Side-chain replacements in a nanobody directed at a bacterial heavy metal-binding domain-containing protein

The surface covered by the binder has three adjoining parts: the target's N-terminal loop, one face of a helix, and a neighbouring strand. The binder is a nanobody (VHH), and its residues are numbered sequentially along the chain, without an antibody numbering scheme. All structures and outcomes here are computed predictions, and none is a laboratory measurement.

Target sequence: MTSNSLLDREIIGALGNVTGISATAASTDKGFRKAEQEALADIMRQGIQMGANAIVDLKMTTGSYEQQGSQWMVSKVVYYGTAVKV

Starting nanobody sequence: QVQLVESGGGLVQAGGSLRLSCAASGRTFSLEVMGWFRQAPGKEREIVGAINLRTGSTYYADSVRGRVTISRDYAQNTVYLQMNSLKPEDTAVYYCAASELLISSLLDHEASYQYWGQGTQVTVSS

Computed backbone of the complex, before any changes:
Amino acid sequence: MTSNSLLDREIIGALGNVTGISATAASTDKGFRKAEQEALADIMRQGIQMGANAIVDLKMTTGSYEQQGSQWMVSKVVYYGTAVKV
Amino acid sequence: QVQLVESGGGLVQAGGSLRLSCAASGRTFSLEVMGWFRQAPGKEREIVGAINLRTGSTYYADSVRGRVTISRDYAQNTVYLQMNSLKPEDTAVYYCAASELLISSLLDHEASYQYWGQGTQVTVSS
Repeated sequence: MTSNSLLDREIIGALGNVTGISATAASTDKGFRKAEQEALADIMRQGIQMGANAIVDLKMTTGSYEQQGSQWMVSKVVYYGTAVKV
Repeated sequence: QVQLVESGGGLVQAGGSLRLSCAASGRTFSLEVMGWFRQAPGKEREIVGAINLRTGSTYYADSVRGRVTISRDYAQNTVYLQMNSLKPEDTAVYYCAASELLISSLLDHEASYQYWGQGTQVTVSS
């Protein structure tokens, strides 16, 4: 799929940086996919609360840490980008 | 806030055509994108295509490219999915989805859409 085929309008205003962070701290591939979907939903909610109708420069990263009382490393998914009005 | 209602599903023979409709009601003025998804038995729900409600630009999944067209009726807040050259593999429940926020790089992610219809069944017989 093309990443910007539907964003063909001039940006009227940049509202600021926005991040979405998963609620799930994942340790498996299945858990990571769920966390990705959670982070996406979160950044969308944050952008809408700021009054945005689009997010540009979207990127994804992860934060990993050792879960308290466990030998397992877990990861949260973070989406970040710029909330804008187009 | 927004309600989506699909219609137009049914039984059709392979090679045939079908047009689905998605009527949006409620606070529709804030919608930026509408999309069509489908879910075949035992499979994950997948994108069929999407339309930018402001510009009319469209996106289509590779599996249906050249066989489907998404269009809109500006007066009625209705989006259509025209499907041609239907195959048994197109048998699925088809869902309309919409969002007030456009994330063009993730049009195929279900989480990019805030509102969903109940779905309409399309069955393509061989």

In the starting model, CDR2 lies against the target's loop, while CDR1 touches Asn53 on the strand. CDR3 spans the loop, strand and helix, where it meets Leu6, Ile55, Leu40 and Met44, among others. Each step modifies the best design so far, called the reference, and is compared with it. Replacements are always in the nanobody.

Step 1. With Val33 to Met, predicted binding stays put. This CDR1 position only grazes the target's Leu6, and the longer, more flexible methionine does no more than that. The starting design remains the reference.

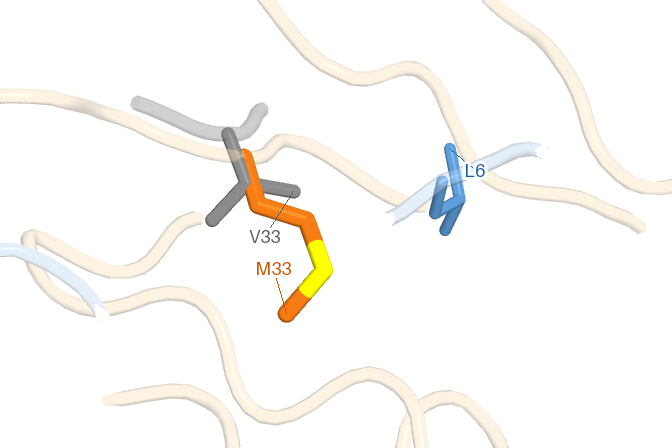
Val33 to Met beside target Leu6, with the old side chain gray, the new one orange and target residues blue. The close-ups each come from a single predicted structure, whose polar contacts are dashed; the text follows the consensus of the predictions, so the two can differ.

Step 2. Tyr59 to Ala, Ser99 to Ala and Ser105 to Tyr together leave modelled affinity as it is. In CDR2, Ala59 still rests on the target's Met1 and adds Leu6. In CDR3, position 99 gives up a faint contact with Met44, and Tyr105 forms a backbone hydrogen bond to Ser3. Nanobody Ser104 gains a main-chain bond with Ile55, but Leu102 leaves Leu6 and Ala111 leaves Leu40. Gains and losses may cancel, and the set is not kept.

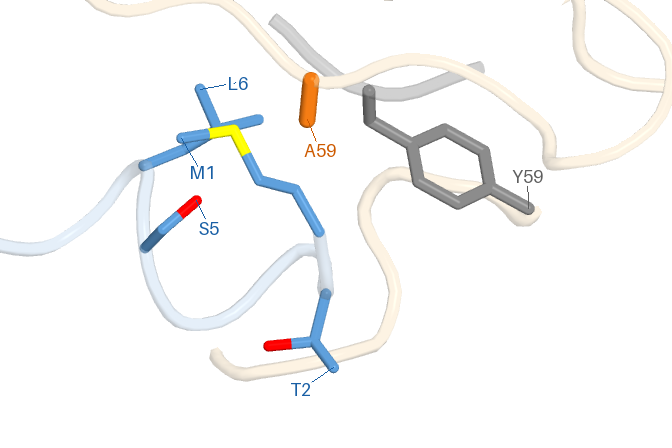
Tyr59 to Ala, with target Met1, Thr2, Ser5 and Leu6.

Step 3. His109 to Ala is predicted to come out level with the reference. The CDR3 histidine lies against Leu40 on the target's helix, which alanine scarcely reaches. The ring therefore seems to contribute little, and the reference stands.

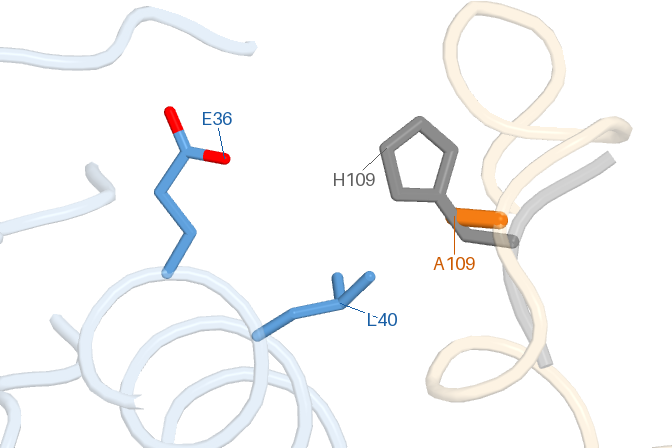
His109 to Ala, with target Glu36 and Leu40.

Step 4. For Tyr59 to Thr, Ser104 to Thr and Leu107 to Tyr, computed binding is essentially unchanged. Position 59 trades the target's Met1 for Leu6. Thr104 settles against Leu7, which serine only brushed, and hydrogen-bonds to the Ile55 backbone. Tyr107 keeps Leu6 and adds Ser3. The contacts do not explain why these additions bring no benefit, and the set is not retained.

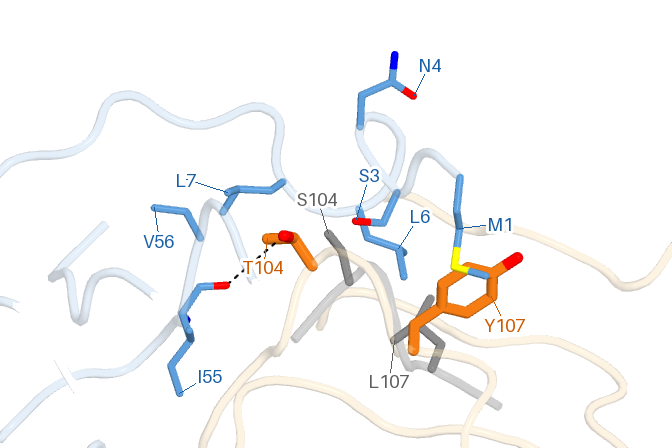
Ser104 to Thr and Leu107 to Tyr, with target residues including Ser3, Leu6, Leu7 and Ile55.

Step 5. With Val33 to Leu, predicted binding holds steady. Like valine and methionine, leucine makes only marginal contact with the target's Leu6, suggesting that this position is too peripheral for the choice among them to matter. Val33 stays.

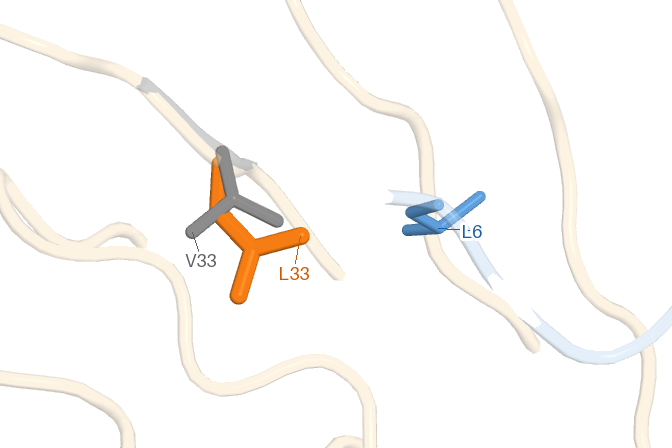
Val33 to Leu, with target Leu6.

Step 6. Asn52 to Asp improves modelled affinity for the target. The CDR2 asparagine lies on the target's Leu6 and hydrogen-bonds to its backbone. Aspartate, nearly identical in shape, keeps the packing but exchanges that bond for a salt bridge with Arg9. Nanobody Glu32 also gains a backbone hydrogen bond to Arg9, while Leu102 loses its contact with Leu6. The negative charge probably helps because it complements Arg9, which also has the nanobody's positive Arg54 close by. This design becomes the reference.

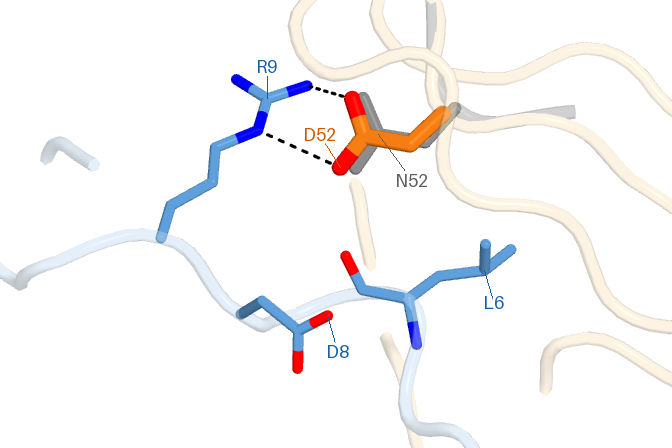
Asn52 to Asp, with target Leu6, Asp8 and Arg9.

Step 7. Glu32 to Ser, Ala50 to Tyr and Asp52 to Trp are together predicted to fall behind the reference. Glu32 and Asp52 each form a salt bridge with the target's Arg9, and both bridges disappear. Ser32 also loses the hydrogen bonds to Arg9 and Asn53, and Tyr50 finds no stable partner. The bulky Trp52 lies on Leu7 and Glu10 instead of Leu6, and the nanobody shifts on the target. Its Arg54 now pairs with Glu10 and its Ser104 bonds to the Ile55 backbone, apparently without making up for the lost hold on Arg9. No single replacement can be blamed, and none is kept.

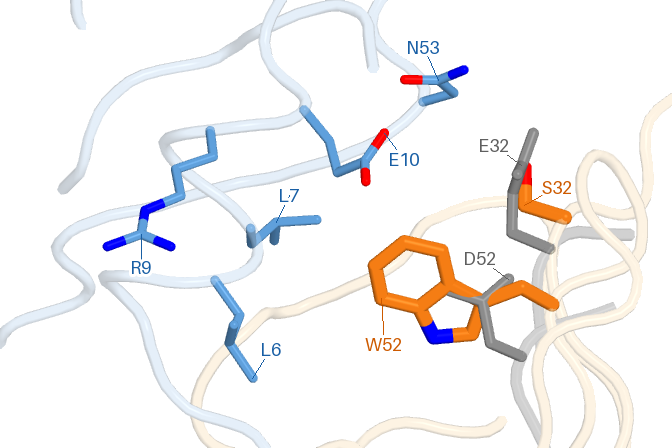
Asp52 to Trp and Glu32 to Ser, with target Leu6, Leu7, Arg9, Glu10 and Asn53.

Step 8. For Ser112 to Ala, computed binding is much the same as in the reference. Either side chain sits at the fringe of Leu40 and Met44 on the target's helix, so the hydroxyl appears dispensable. Nanobody Gln114 loses contact with Met44 at no evident cost. Ser112 stays.

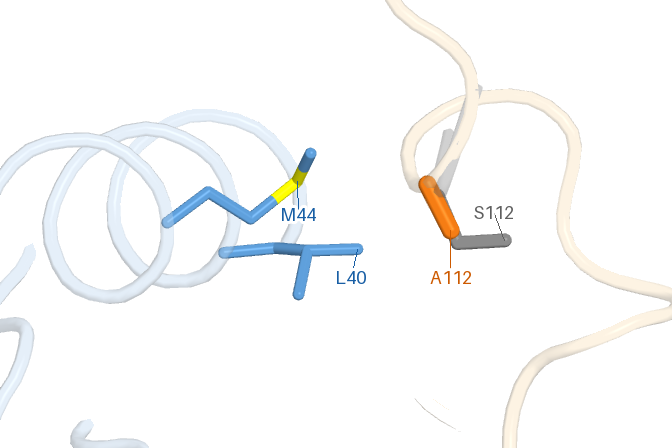
Ser112 to Ala, with target Leu40 and Met44.

Step 9. With Glu32 to Asp, predicted binding drops sharply. Aspartate keeps the salt bridge with the target's Arg9, but loses the backbone hydrogen bond to that residue and both the hydrogen bond and the packing with Asn53. Nanobody Ile103 also comes away from Ile55. The side chain has the same charge and is just one methylene shorter, so the likely requirement is enough reach to engage Arg9 and Asn53 together. The reference keeps Glu32.

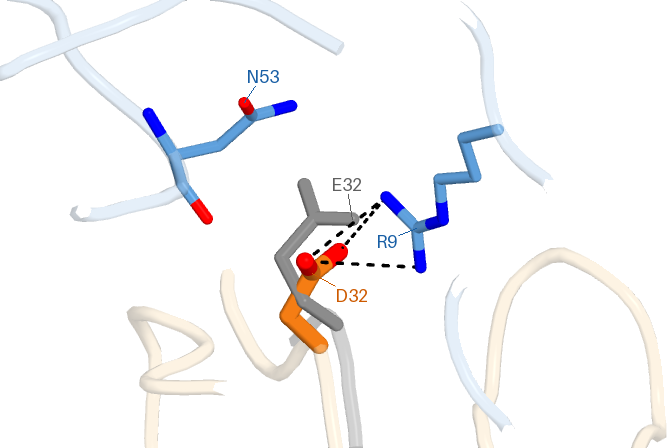
Glu32 to Asp, with target Arg9 and Asn53.

Step 10. Leu101 to Ile, Leu102 to Asn and Ser104 to Lys, all in CDR3, together weaken modelled affinity. Ile101 preserves the contacts with the target's helix and strand and adds Ala52. Asn102 keeps the main-chain hydrogen bonds with Asn53 and Ile55 but no longer lies against Leu7 or Ala54, and Lys104 also leaves Leu7. Nanobody Glu32 and Arg54 lose hydrogen bonds to Arg9 and Val86, respectively. An amide and a long charged side chain may be poor neighbours for the nonpolar Leu7, although their effects are not separated. The set is discarded.

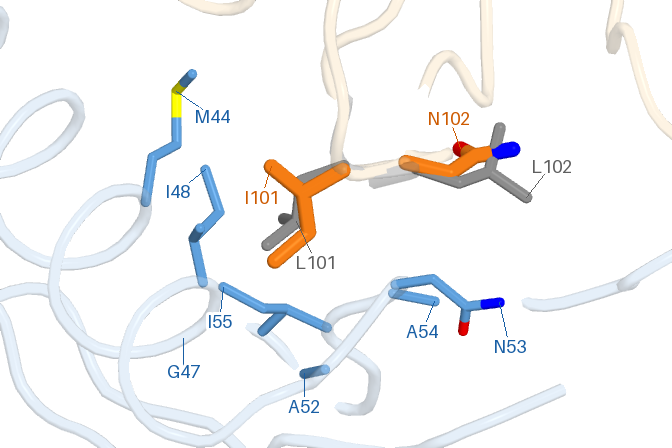
Leu101 to Ile and Leu102 to Asn, with target residues including Met44, Ile48, Asn53, Ala54 and Ile55.

Step 11. Glu32 to Gln, Leu102 to Ile and Ser104 to Pro are predicted to come out ahead of the reference. Gln32 is as long as glutamate and still rests on the target's Asn53, though its hydrogen bond there is absent in this model. It holds Arg9 through hydrogen bonds in place of the salt bridge. Ile102 retains the main-chain bonds to the strand while losing contact with Leu7 and Ala54, and Pro104 maintains contact with Leu7. Nanobody Tyr59 leaves Leu6, and Ile103 leaves Ile55. The contacts alone do not account for the gain, though proline and the β-branched isoleucine may stiffen CDR3 in a suitable shape. All three replacements enter the reference, with no individual credit assignable.

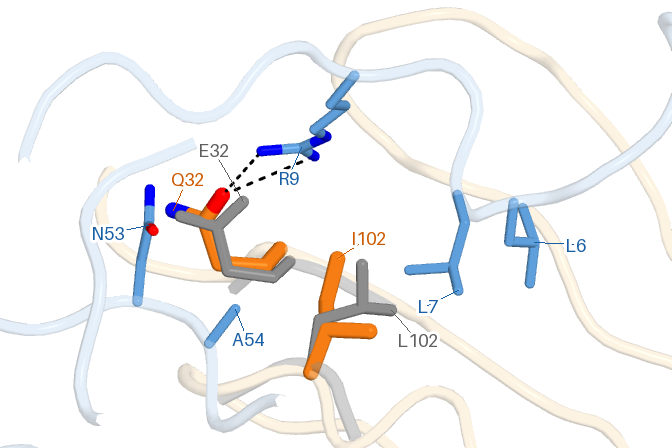
Leu102 to Ile and Glu32 to Gln, with target Leu6, Leu7, Arg9, Asn53 and Ala54.

Step 12. For Ile51 to Thr, computed binding is unaltered. Both residues at this CDR2 position only skim the target's Leu6. The neighbouring Asp52 now sits close to the target's like-charged Asp8, without an apparent penalty. Ile51 stays.

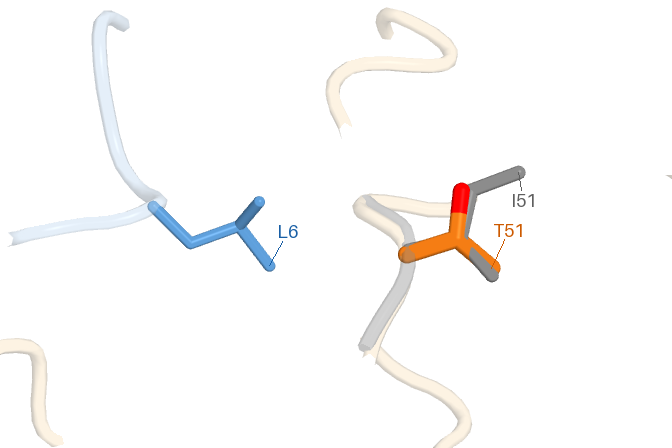
Ile51 to Thr, with target Leu6.

Step 13. With Thr58 to Asn, predicted binding stays where it is. The CDR2 threonine brushes the target's Asn4 and Leu6, and asparagine brushes only Leu6. Nanobody Tyr59 picks up a contact with Thr2, but such changes at the edge of the site seem to matter little. The reference is unchanged.

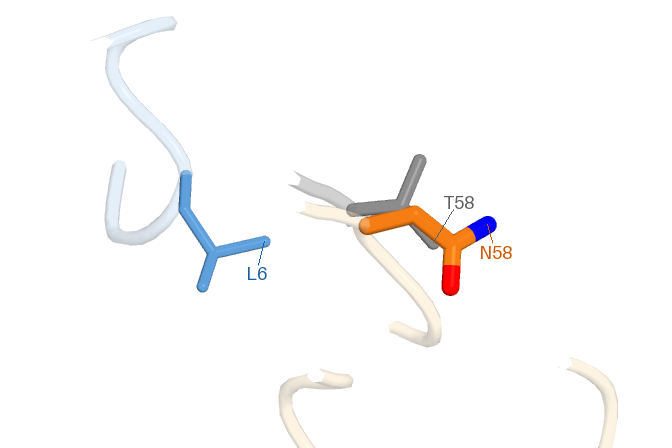
Thr58 to Asn, with target Leu6.

Step 14. Ser112 to Asn leaves modelled affinity as it is. Asparagine only grazes the target's Met44, and new contacts from nanobody Ser57 and Tyr59 to Leu6 bring no clear gain. As with alanine, position 112 appears to remain outside the working interface, and the replacement is not adopted.

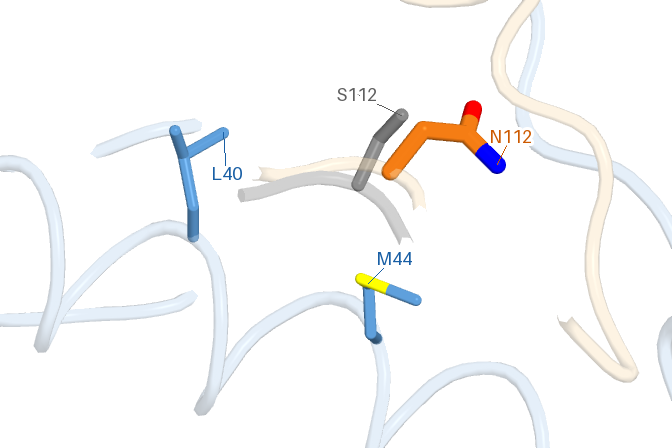
Ser112 to Asn, with target Leu40 and Met44.

Step 15. His109 to Tyr is predicted to come out ahead of the reference. In the current reference, the histidine has no persistent contact with the target. Tyrosine lies against Glu36 and Leu40 on the helix and hydrogen-bonds to Glu36 and Gln37, while nanobody Leu101 exchanges Gly47 for Ala52. A longer aromatic side chain with a polar tip plausibly suits a patch where a leucine adjoins polar residues. This also fits step 3, since alanine removes a side chain that does little and adds nothing in return. Tyr109 is carried forward.

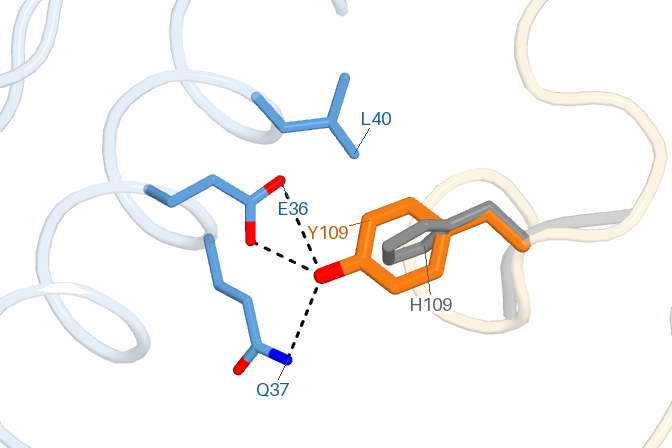
His109 to Tyr, with target Glu36, Gln37 and Leu40.

Step 16. For Gln32 to Tyr, Ser57 to Trp and Gln114 to Leu, computed binding deteriorates. Tyr32 still bonds to the target's Arg9 and rests on Asn53, but lacks the hydrogen bond to Asn53 that Gln32 makes in this reference. Trp57 gives up serine's hydrogen bond to Asp8 and spreads over Ser5, Leu6 and Leu7. Leu114 makes firmer contact with Met44, and Leu101 regains Gly47. However, Ile102 loses the contact with Leu7 that it has in the reference, and Tyr109 loses its bond to Gln37. The added nonpolar contact seemingly fails to repay these losses, and the set is rejected.

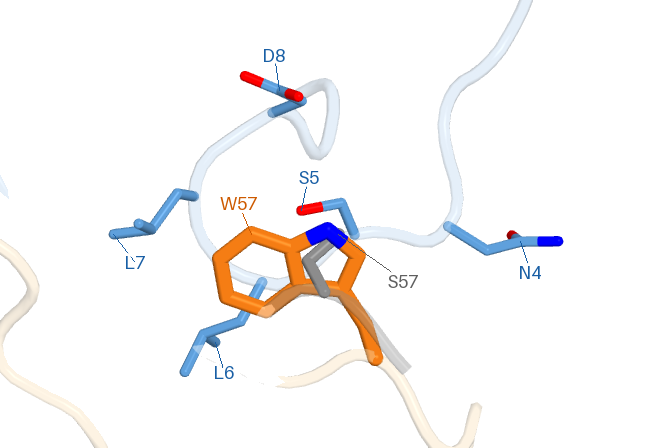
Ser57 to Trp, with target Asn4, Ser5, Leu6, Leu7 and Asp8.

The best design overall is the one from step 15, which carries Glu32 to Gln, Asn52 to Asp, Leu102 to Ile, Ser104 to Pro and His109 to Tyr. Its predicted binding is far better than that of the starting nanobody, and its interface is modelled with confidence.

Final nanobody sequence: QVQLVESGGGLVQAGGSLRLSCAASGRTFSLQVMGWFRQAPGKEREIVGAIDLRTGSTYYADSVRGRVTISRDYAQNTVYLQMNSLKPEDTAVYYCAASELIIPSLLDYEASYQYWGQGTQVTVSS

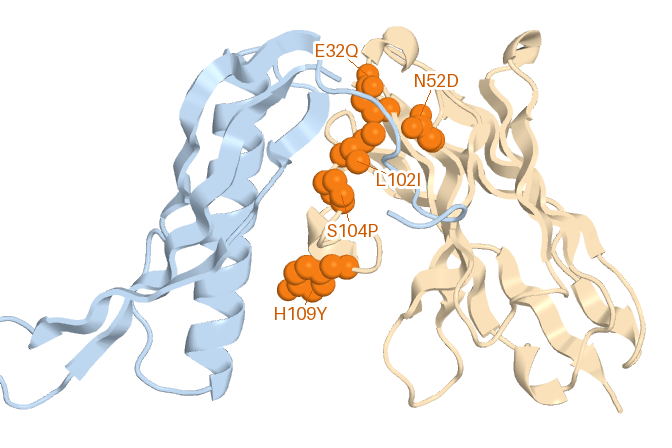
The whole final complex, with the target pale blue, the nanobody pale orange and the side chains that differ from the start as orange spheres.

Against this target, the predictions favor a nonpolar CDR3 core bordered by well-placed polar contacts. Nanobody Leu101, Ile103 and Leu106 between them cover the target's Leu40, Met44, Ile48, Ile55 and Leu58. Ile102 pairs its backbone with the strand at Asn53 and Ile55, and joins Pro104 and Leu107 in covering Leu6 and Leu7. At the border, the clearest preferences are a small acid at position 52 to pair with Arg9, and tyrosine at 109 to reach Glu36, Gln37 and Leu40. Position 32 is best served by glutamine or glutamate, both long enough to span Arg9 and Asn53, and Ser57 supplies a hydrogen bond to Asp8.

The predictions most clearly disfavor shortening position 32, even with its charge preserved. On the weaker evidence of combined replacements, they also disfavor tryptophan at 52 or 57, and asparagine at 102 together with lysine at 104. The replacements tried at the marginal positions 33, 51, 58 and 112 offer no predicted advantage.